Tuning a nanobody against a cyanobacterial anti-sigma factor antagonist

The starting design is a 116-residue nanobody that sits against an anti-sigma factor antagonist from Cyanophyceae, using all three CDR loops and part of its framework. All structures and binding changes here are computational predictions, unconfirmed by measurement.

Target: MIKVIELSGILDGTQVDAFHQQIGEALETGASVILVDLEKVTFMDSSGLGALASAHKKVRAAGKRLSFCSIGEQVKILFELTSMDQVFEVFPNREAFDQTVLSGAVS

Starting nanobody: EVQLVESGGGLVQAGGSLGLSCSASGLTVSSYLMGWYRQAPGKQREFVARIAPDGFIEYADTVKGRFTISRDNAKNTVYLQMNSLKPEDTAVYYCSSRRFMEGTYWGQGTLVTVSS

Folding the sequences together gives this model.
């Protein structure tokens, strides 16, 4: 089962608790893959990055898969500067994620 | 240009073993998230196994304990050892690769048929 979490605006300390609750709920409902869609995120600070890293550890510890997609330029630079580009699985967009994970036939 | 070439597919009896290879060119397997997917007739392609650049390995629940993914960086090759094969493992097996912010590259596939 795949759960999609859509975040928006500025990903900072004010969104951390809500995001962690969404991750917890996805795991409790039996999600095997969680996709965090960052298309509408315009800026991320260190608290936001910390939330994503904590979620990655938690989902990985549960034996499940966490992926991200559609990051903007500021988020991309932040991931590269902190080496999260080597840790996080990031797709360029939702379609690339769907092509890989769902493997739908041309239908 | 990236090319992934699978080999080792064939016909095998249930309970048997088969080893698949994926030779890569145009990329370095140690720098990419390398994986195996499979597609049975009339079904969607499904995840089987993957190995990350840092060496972290994941398996689908349906193959855990029976299949082993590995890589040989010197040969630029990824392997899938399949043991205790079942008829439901019958599928075309695809090698995959991807990197940060890239889509997935696929091989042509190799057919594995498990007879009862």

Residues are numbered sequentially along each chain, not by an antibody scheme. In CDR3, F100 nestles among target I71, K76, F79, E80, D85 and V90, while M101 pairs backbone to backbone with target V90. Binder R50 and R98 both form salt bridges with target E89, which L33 of CDR1 also touches. In CDR2, F56 leans on target R60, and the framework meets the target's C-terminal end.

Each mutant is compared with the parent, the best design up to that point. Substitutions are always in the nanobody.

1. What does E58Q+G103Y do to the starting design? Prediction: the pair is expected to enhance affinity. G103 in CDR3 only grazes target P92, whereas tyrosine rests on P92 and A96 and hydrogen-bonds to N93. In CDR2, Q58 stays at the margin, near target K64. The tyrosine is the likelier contributor, though neither substitution is tested alone. Both carry forward.

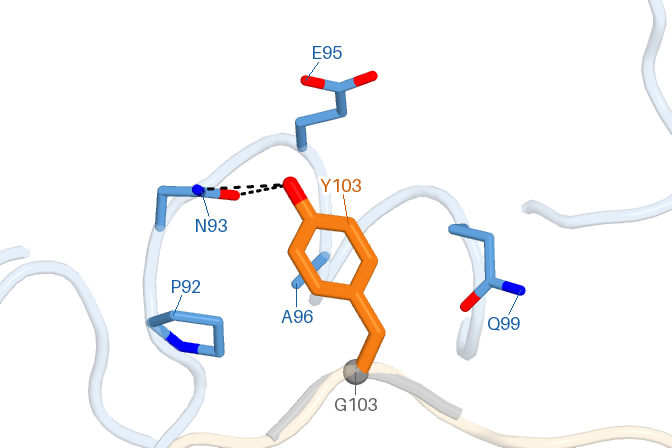
G103Y beside target P92, N93 and A96, with the old side chain in gray, the new one in orange and target residues in blue. Each close-up shows one of several predicted models, with close polar atoms joined by dashes; the description keeps to bonds found in a majority of the models.

2. How does D54E+E102I fare? Prediction: it is expected to reduce affinity sharply, and no reliable binding pose emerges. In the parent, D54 of CDR2 forms a salt bridge with target R60, and E102 of CDR3 skims target V90, F91 and P92. Lengthening the first acid or making the second position hydrophobic could be responsible. The parent stays.

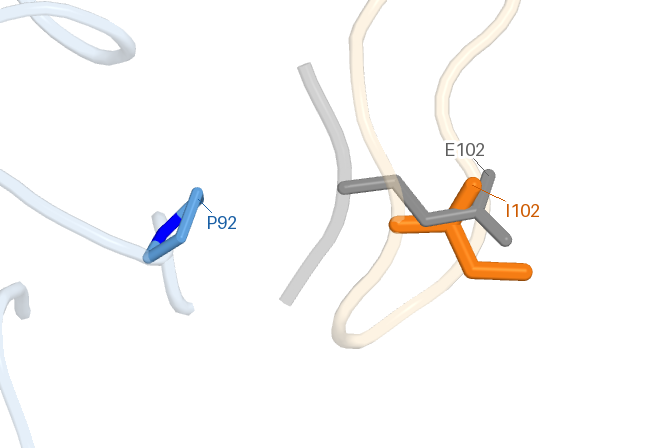
E102I near target P92, with the mutant laid onto the parent's pose.

3. What about L33F in CDR1? Prediction: this substitution is predicted to strengthen binding. Leucine packs against target E89, and phenylalanine reaches F88 as well, so the broader ring probably covers this loop better. Framework R45 also gains contacts with target S103 and G104. F33 joins the parent.

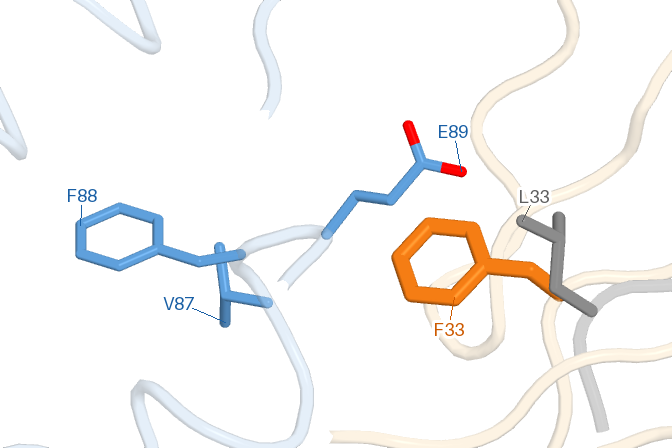
L33F beside target V87, F88 and E89.

4. Where does A52E+R98T lead? Prediction: affinity is expected to rise. A52 in CDR2 hardly reaches target R60, but glutamate forms a salt bridge with it. T98 stays against target F91 while giving up the arginine's salt bridge to E89 and hydrogen bond to the V90 backbone. The new charge pair may outweigh those losses, or the smaller residue may simply fit better. Both are kept.

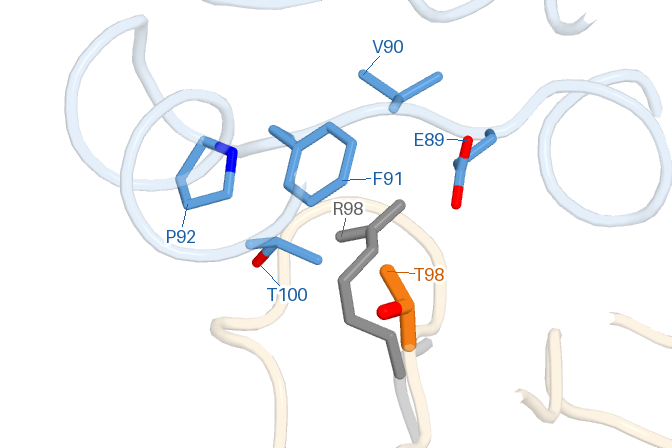
R98T among target E89, V90 and F91.

5. What happens with F100R+E102F, both in CDR3? Prediction: binding is predicted to weaken drastically, with no dependable pose. The parent's F100 ring fills the pocket between target I71, F79 and V90, where a charged arginine plausibly fits poorly despite the nearby acids. The new ring at the peripheral position 102 may also contribute. Neither is retained.

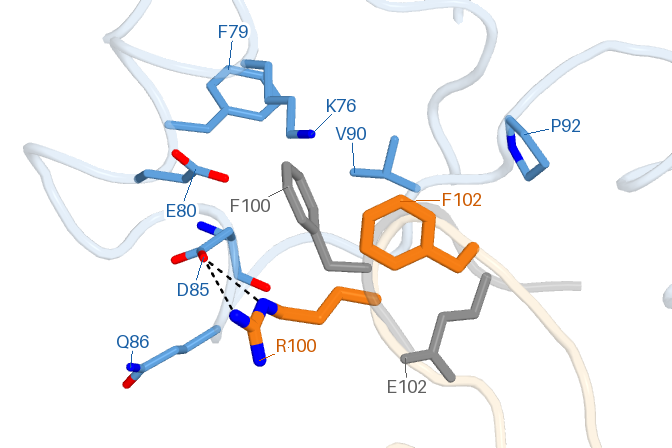
F100R+E102F with target K76, F79, E80, D85, V90 and P92.

6. And D54N+Y103F? Prediction: the mutant is expected to reduce affinity. Asparagine lacks the charge for a salt bridge with target R60 and only brushes Q86 and V87. F103 still lies on target P92 and A96 and adds E95, but has no hydroxyl to bond with N93. Either lost polar contact could matter, and the parent stands.

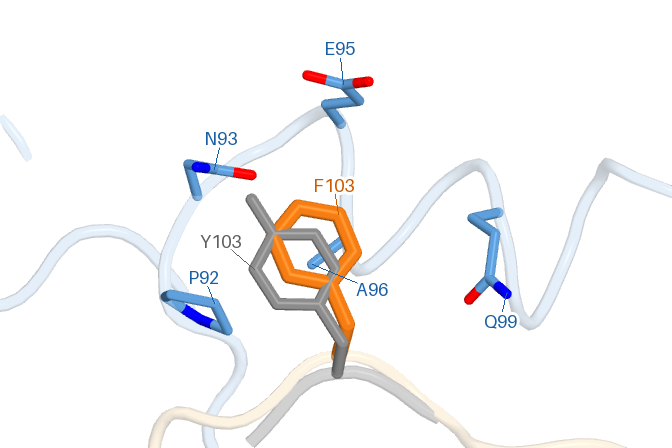
Y103F beside target P92, N93, E95 and A96.

7. How does Q58N+Y103H compare? Prediction: weaker binding is expected. In the current parent, Q58 hydrogen-bonds to the backbone of target G63 and K64 and packs on R65, while the shorter asparagine scarcely makes contact. Histidine likewise gives up the tyrosine's hold on target P92 and N93 and just grazes A96. Both positions seem to need reach, even though T98 gains a hydrogen bond to target E89. The pair is dropped.

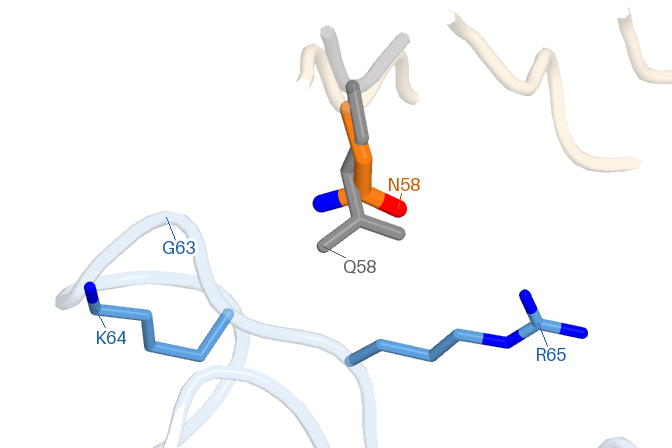
Q58N near target G63, K64 and R65.

8. What is the effect of R50K+F56Y in CDR2? Prediction: affinity is expected to stay about the same. Like arginine, K50 bridges to target E89 while lying against the similarly charged R65. Y56 rests on target R60 as phenylalanine does. These conservative swaps preserve the local chemistry, and the parent is unchanged.

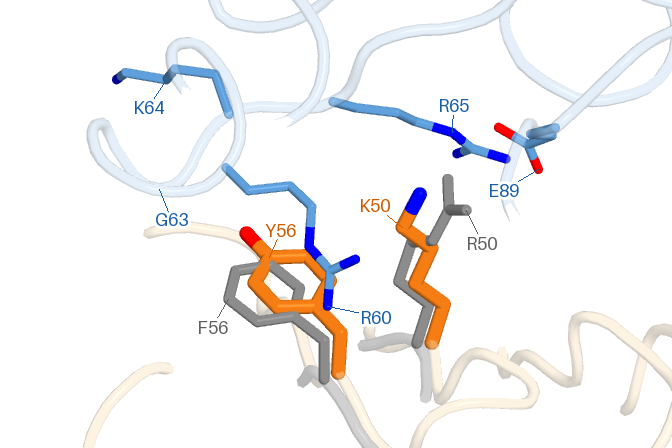
R50K+F56Y with target R60, R65 and E89.

9. What does R50K+F100L do? Prediction: it is predicted to weaken binding greatly. K50 again keeps the arginine's contacts. L100 still touches target K76, E80, D85 and V90, but loses I71 and F79. Since R50K appears harmless in the previous mutant, the likely cause is that leucine underfills the hydrophobic pocket. The mutant is set aside.

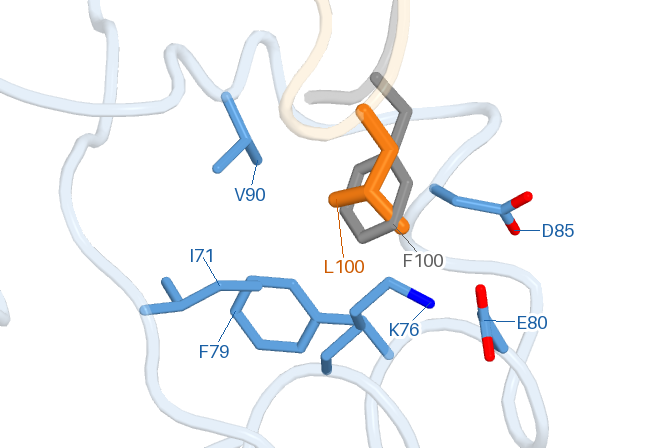
F100L among target I71, K76, F79, E80, D85 and V90.

10. What comes of F56D+E102F? Prediction: a steep fall in affinity is expected, and the complex has no trustworthy pose. The mutant removes the ring that lies on target R60 and places one at position 102, near target V90 and P92. E102F also features in mutant 5, which makes it a suspect without isolating it. The parent remains.

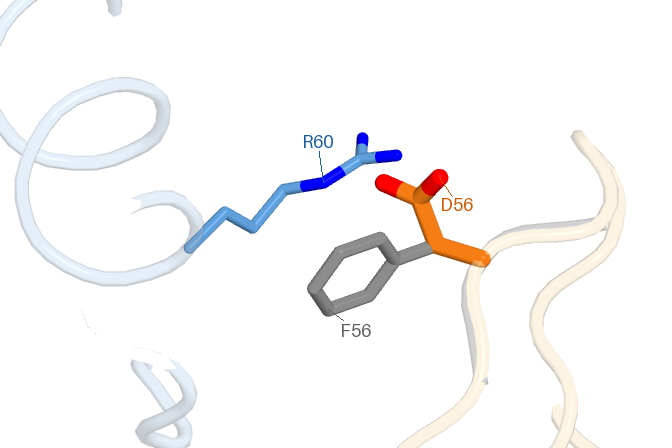
F56D near target R60, with the mutant laid onto the parent's pose.

11. How about P53I+F56Y in CDR2? Prediction: this combination is predicted to strengthen binding. Proline only brushes target Q86, while isoleucine packs against it. Y56 keeps the contact with target R60 and now hydrogen-bonds to its backbone, a bond absent in mutant 8. Replacing proline may let the loop settle so that both residues contribute. Both pass into the parent.

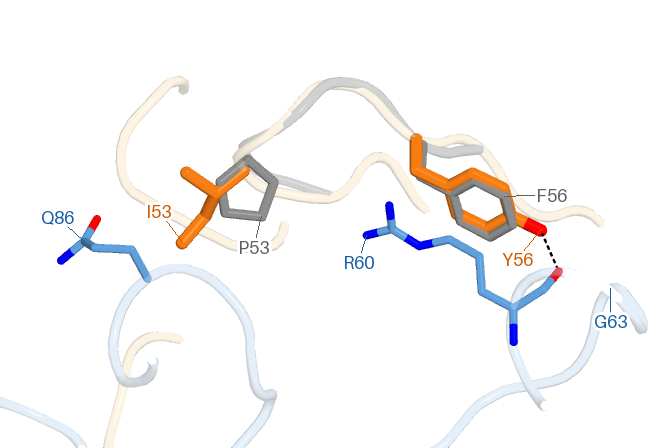
P53I+F56Y beside target R60, G63 and Q86.

12. What does Y56D do on its own? Prediction: it is expected to reduce affinity. Aspartate still touches target R60 and gains a salt bridge with it, but loses the bond to its backbone, and Q58 loses its bond to target G63. With binder E52 and D54 already engaging R60, another acid probably offers less than an aromatic ring. Y56 stays.

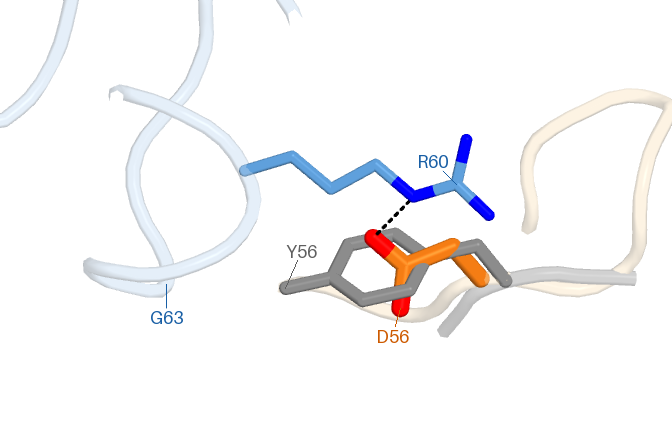
Y56D beside target R60 and G63.

13. What follows from Y56G+E102L? Prediction: binding is predicted to be far weaker, with no convincing pose. Glycine removes the side chain that covers target R60 and may loosen CDR2. Leucine replaces the acid near target V90, F91 and P92 with another hydrophobic group. The effects cannot be separated, and neither substitution is kept.

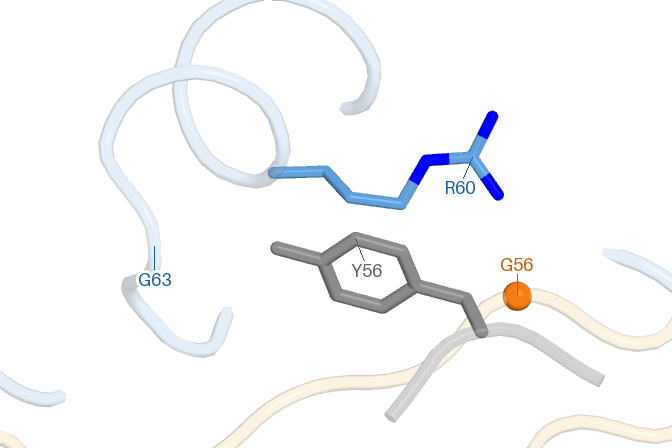
Y56G near target R60 and G63.

14. How does E52L+D54G play out? Prediction: the pair is predicted to weaken binding. Both salt bridges to target R60 disappear, and neither replacement finds a steady contact. Q58 also loses its bond to target G63. This suggests that the acids help hold CDR2 in place, and both remain in the parent.

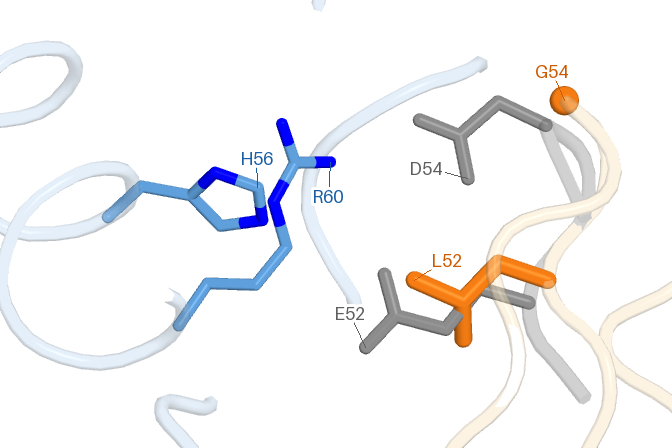
E52L+D54G near target H56 and R60.

15. What about R50K+T104S? Prediction: little change in affinity is expected. Lysine once more keeps the contacts with target E89 and R65. At the end of CDR3, serine touches and hydrogen-bonds to target T100 as threonine does, so the methyl group seems dispensable. The parent carries on as it is.

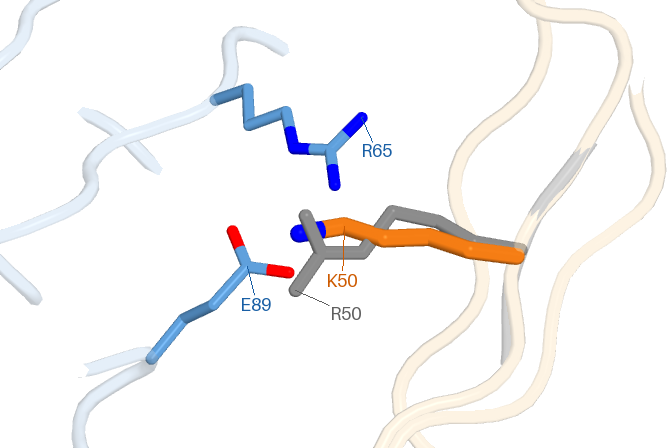
R50K between target R65 and E89.

16. Where does F33D+T98I leave the design? Prediction: it is expected to reduce affinity severely, and no pose can be assigned with confidence. Aspartate removes the ring from target F88 and E89 and would put a negative charge beside that glutamate, where repulsion is plausible. Isoleucine adds bulk near target F91 and may share the blame. Both are discarded.

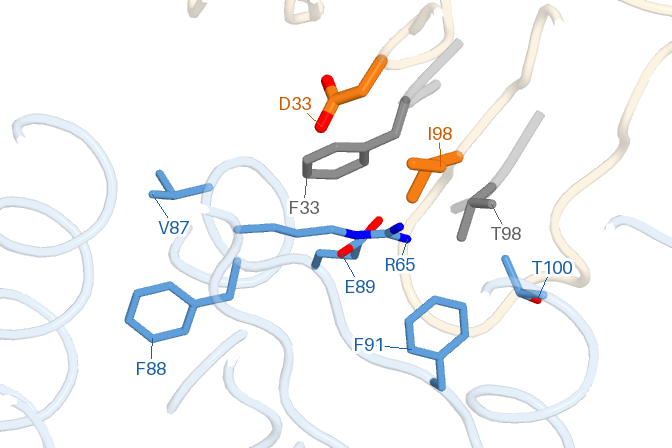
F33D+T98I with target F88, E89 and F91.

17. And T98I+T104N, both in CDR3? Prediction: binding is predicted to weaken. I98 touches target E89 and T100 in addition to F91, and N104 preserves the threonine's contacts with target T100. Framework R45 slips off target G104, but the contacts do not clearly explain the decline. The pose survives with I98 here, which points toward F33D in the previous mutant. The parent stays.

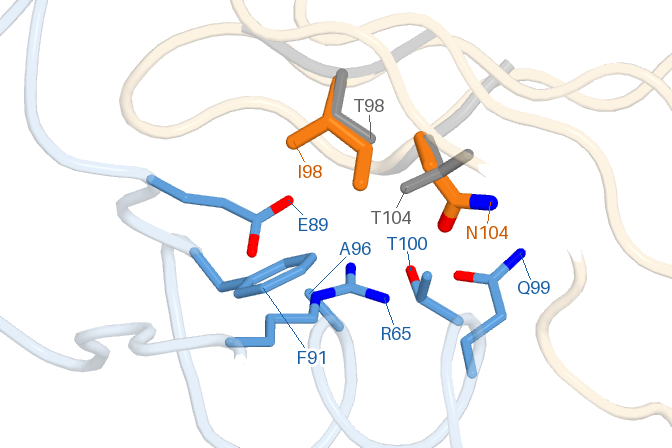
T98I+T104N beside target E89, F91 and T100.

18. How do E102Y+Y103W perform together? Prediction: lower affinity is expected. Y102 stays as peripheral as the glutamate, so a ring here does not always upset the pose. W103 lies on target E95, A96 and Q99, losing the tyrosine's contact with P92 and its bond to N93. That shift is a plausible cause, alongside the loss of Q58's bond to target G63. Neither is adopted.

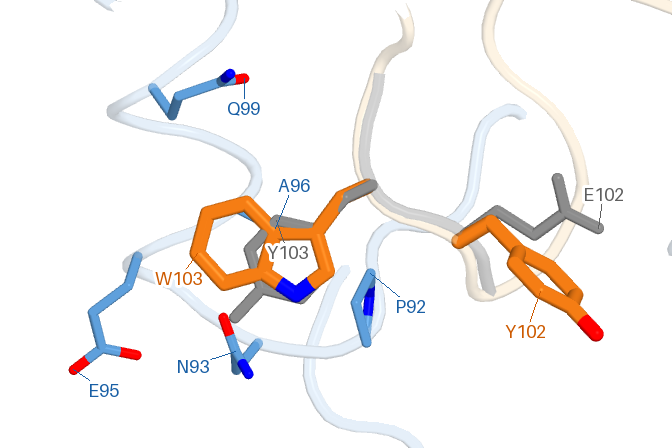
E102Y+Y103W near target P92, N93, E95, A96 and Q99.

19. What does R50H+T104N do? Prediction: this mutant is predicted to weaken binding. Histidine still touches target R65 but forms no salt bridge with E89. N104 keeps its hydrogen bond to target T100 with less packing, and contacts with target G63 and G104 are lost elsewhere. Given the tolerance for lysine, position 50 seems to need a long cation, though T104N may also cost something. The parent is retained.

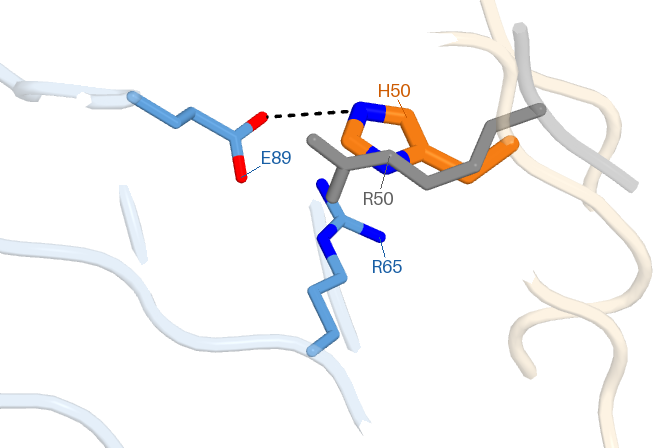
R50H beside target R65 and E89.

The best design overall is mutant 11, which carries L33F+A52E+P53I+F56Y+E58Q+R98T+G103Y. It has a confidently modelled interface and is predicted to bind much more strongly than the starting design.

Final nanobody: EVQLVESGGGLVQAGGSLGLSCSASGLTVSSYFMGWYRQAPGKQREFVARIEIDGYIQYADTVKGRFTISRDNAKNTVYLQMNSLKPEDTAVYYCSSTRFMEYTYWGQGTLVTVSS

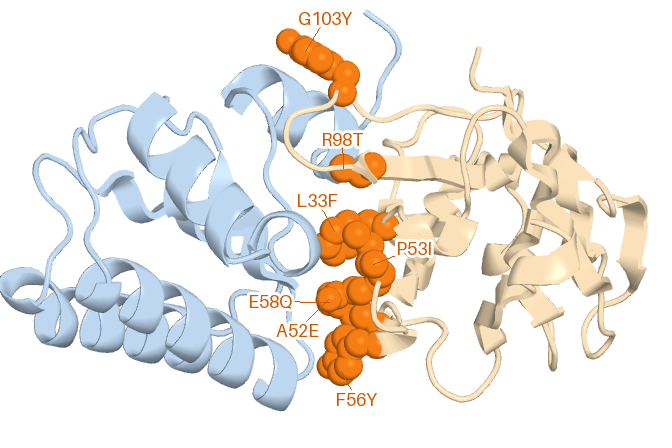
The final complex, with the target in pale blue, the nanobody in pale orange and the side chains that differ from the start as orange spheres.

So what does this target want from a binder? In CDR3, the predictions favor phenylalanine at 100, filling the pocket at target I71, F79 and V90, with M101, which is never varied, pairing with the V90 backbone. Tyrosine suits 103, where it both covers target P92 and bonds to N93. Threonine serves at 98, and a small hydroxyl side chain at 104.

Around target F88 and E89, the predictions favor an aromatic ring at binder position 33 and arginine or lysine at 50. At target R60, they favor acids at 52 and 54 together with an aromatic at 56. Isoleucine at 53 and glutamine at 58 extend CDR2's reach to target Q86 and the G63 backbone.

The changes to avoid, on these predictions, are a smaller or charged residue at 100, an acid at 33 or 56, and removal of the charges that pair with target R60 and E89 from positions 50, 52 and 54. Most of that evidence comes from paired substitutions. The same caveat applies to binder E102: it makes little contact, yet every mutant with a hydrophobic or aromatic residue there is predicted to bind more weakly, so glutamate is the safer choice.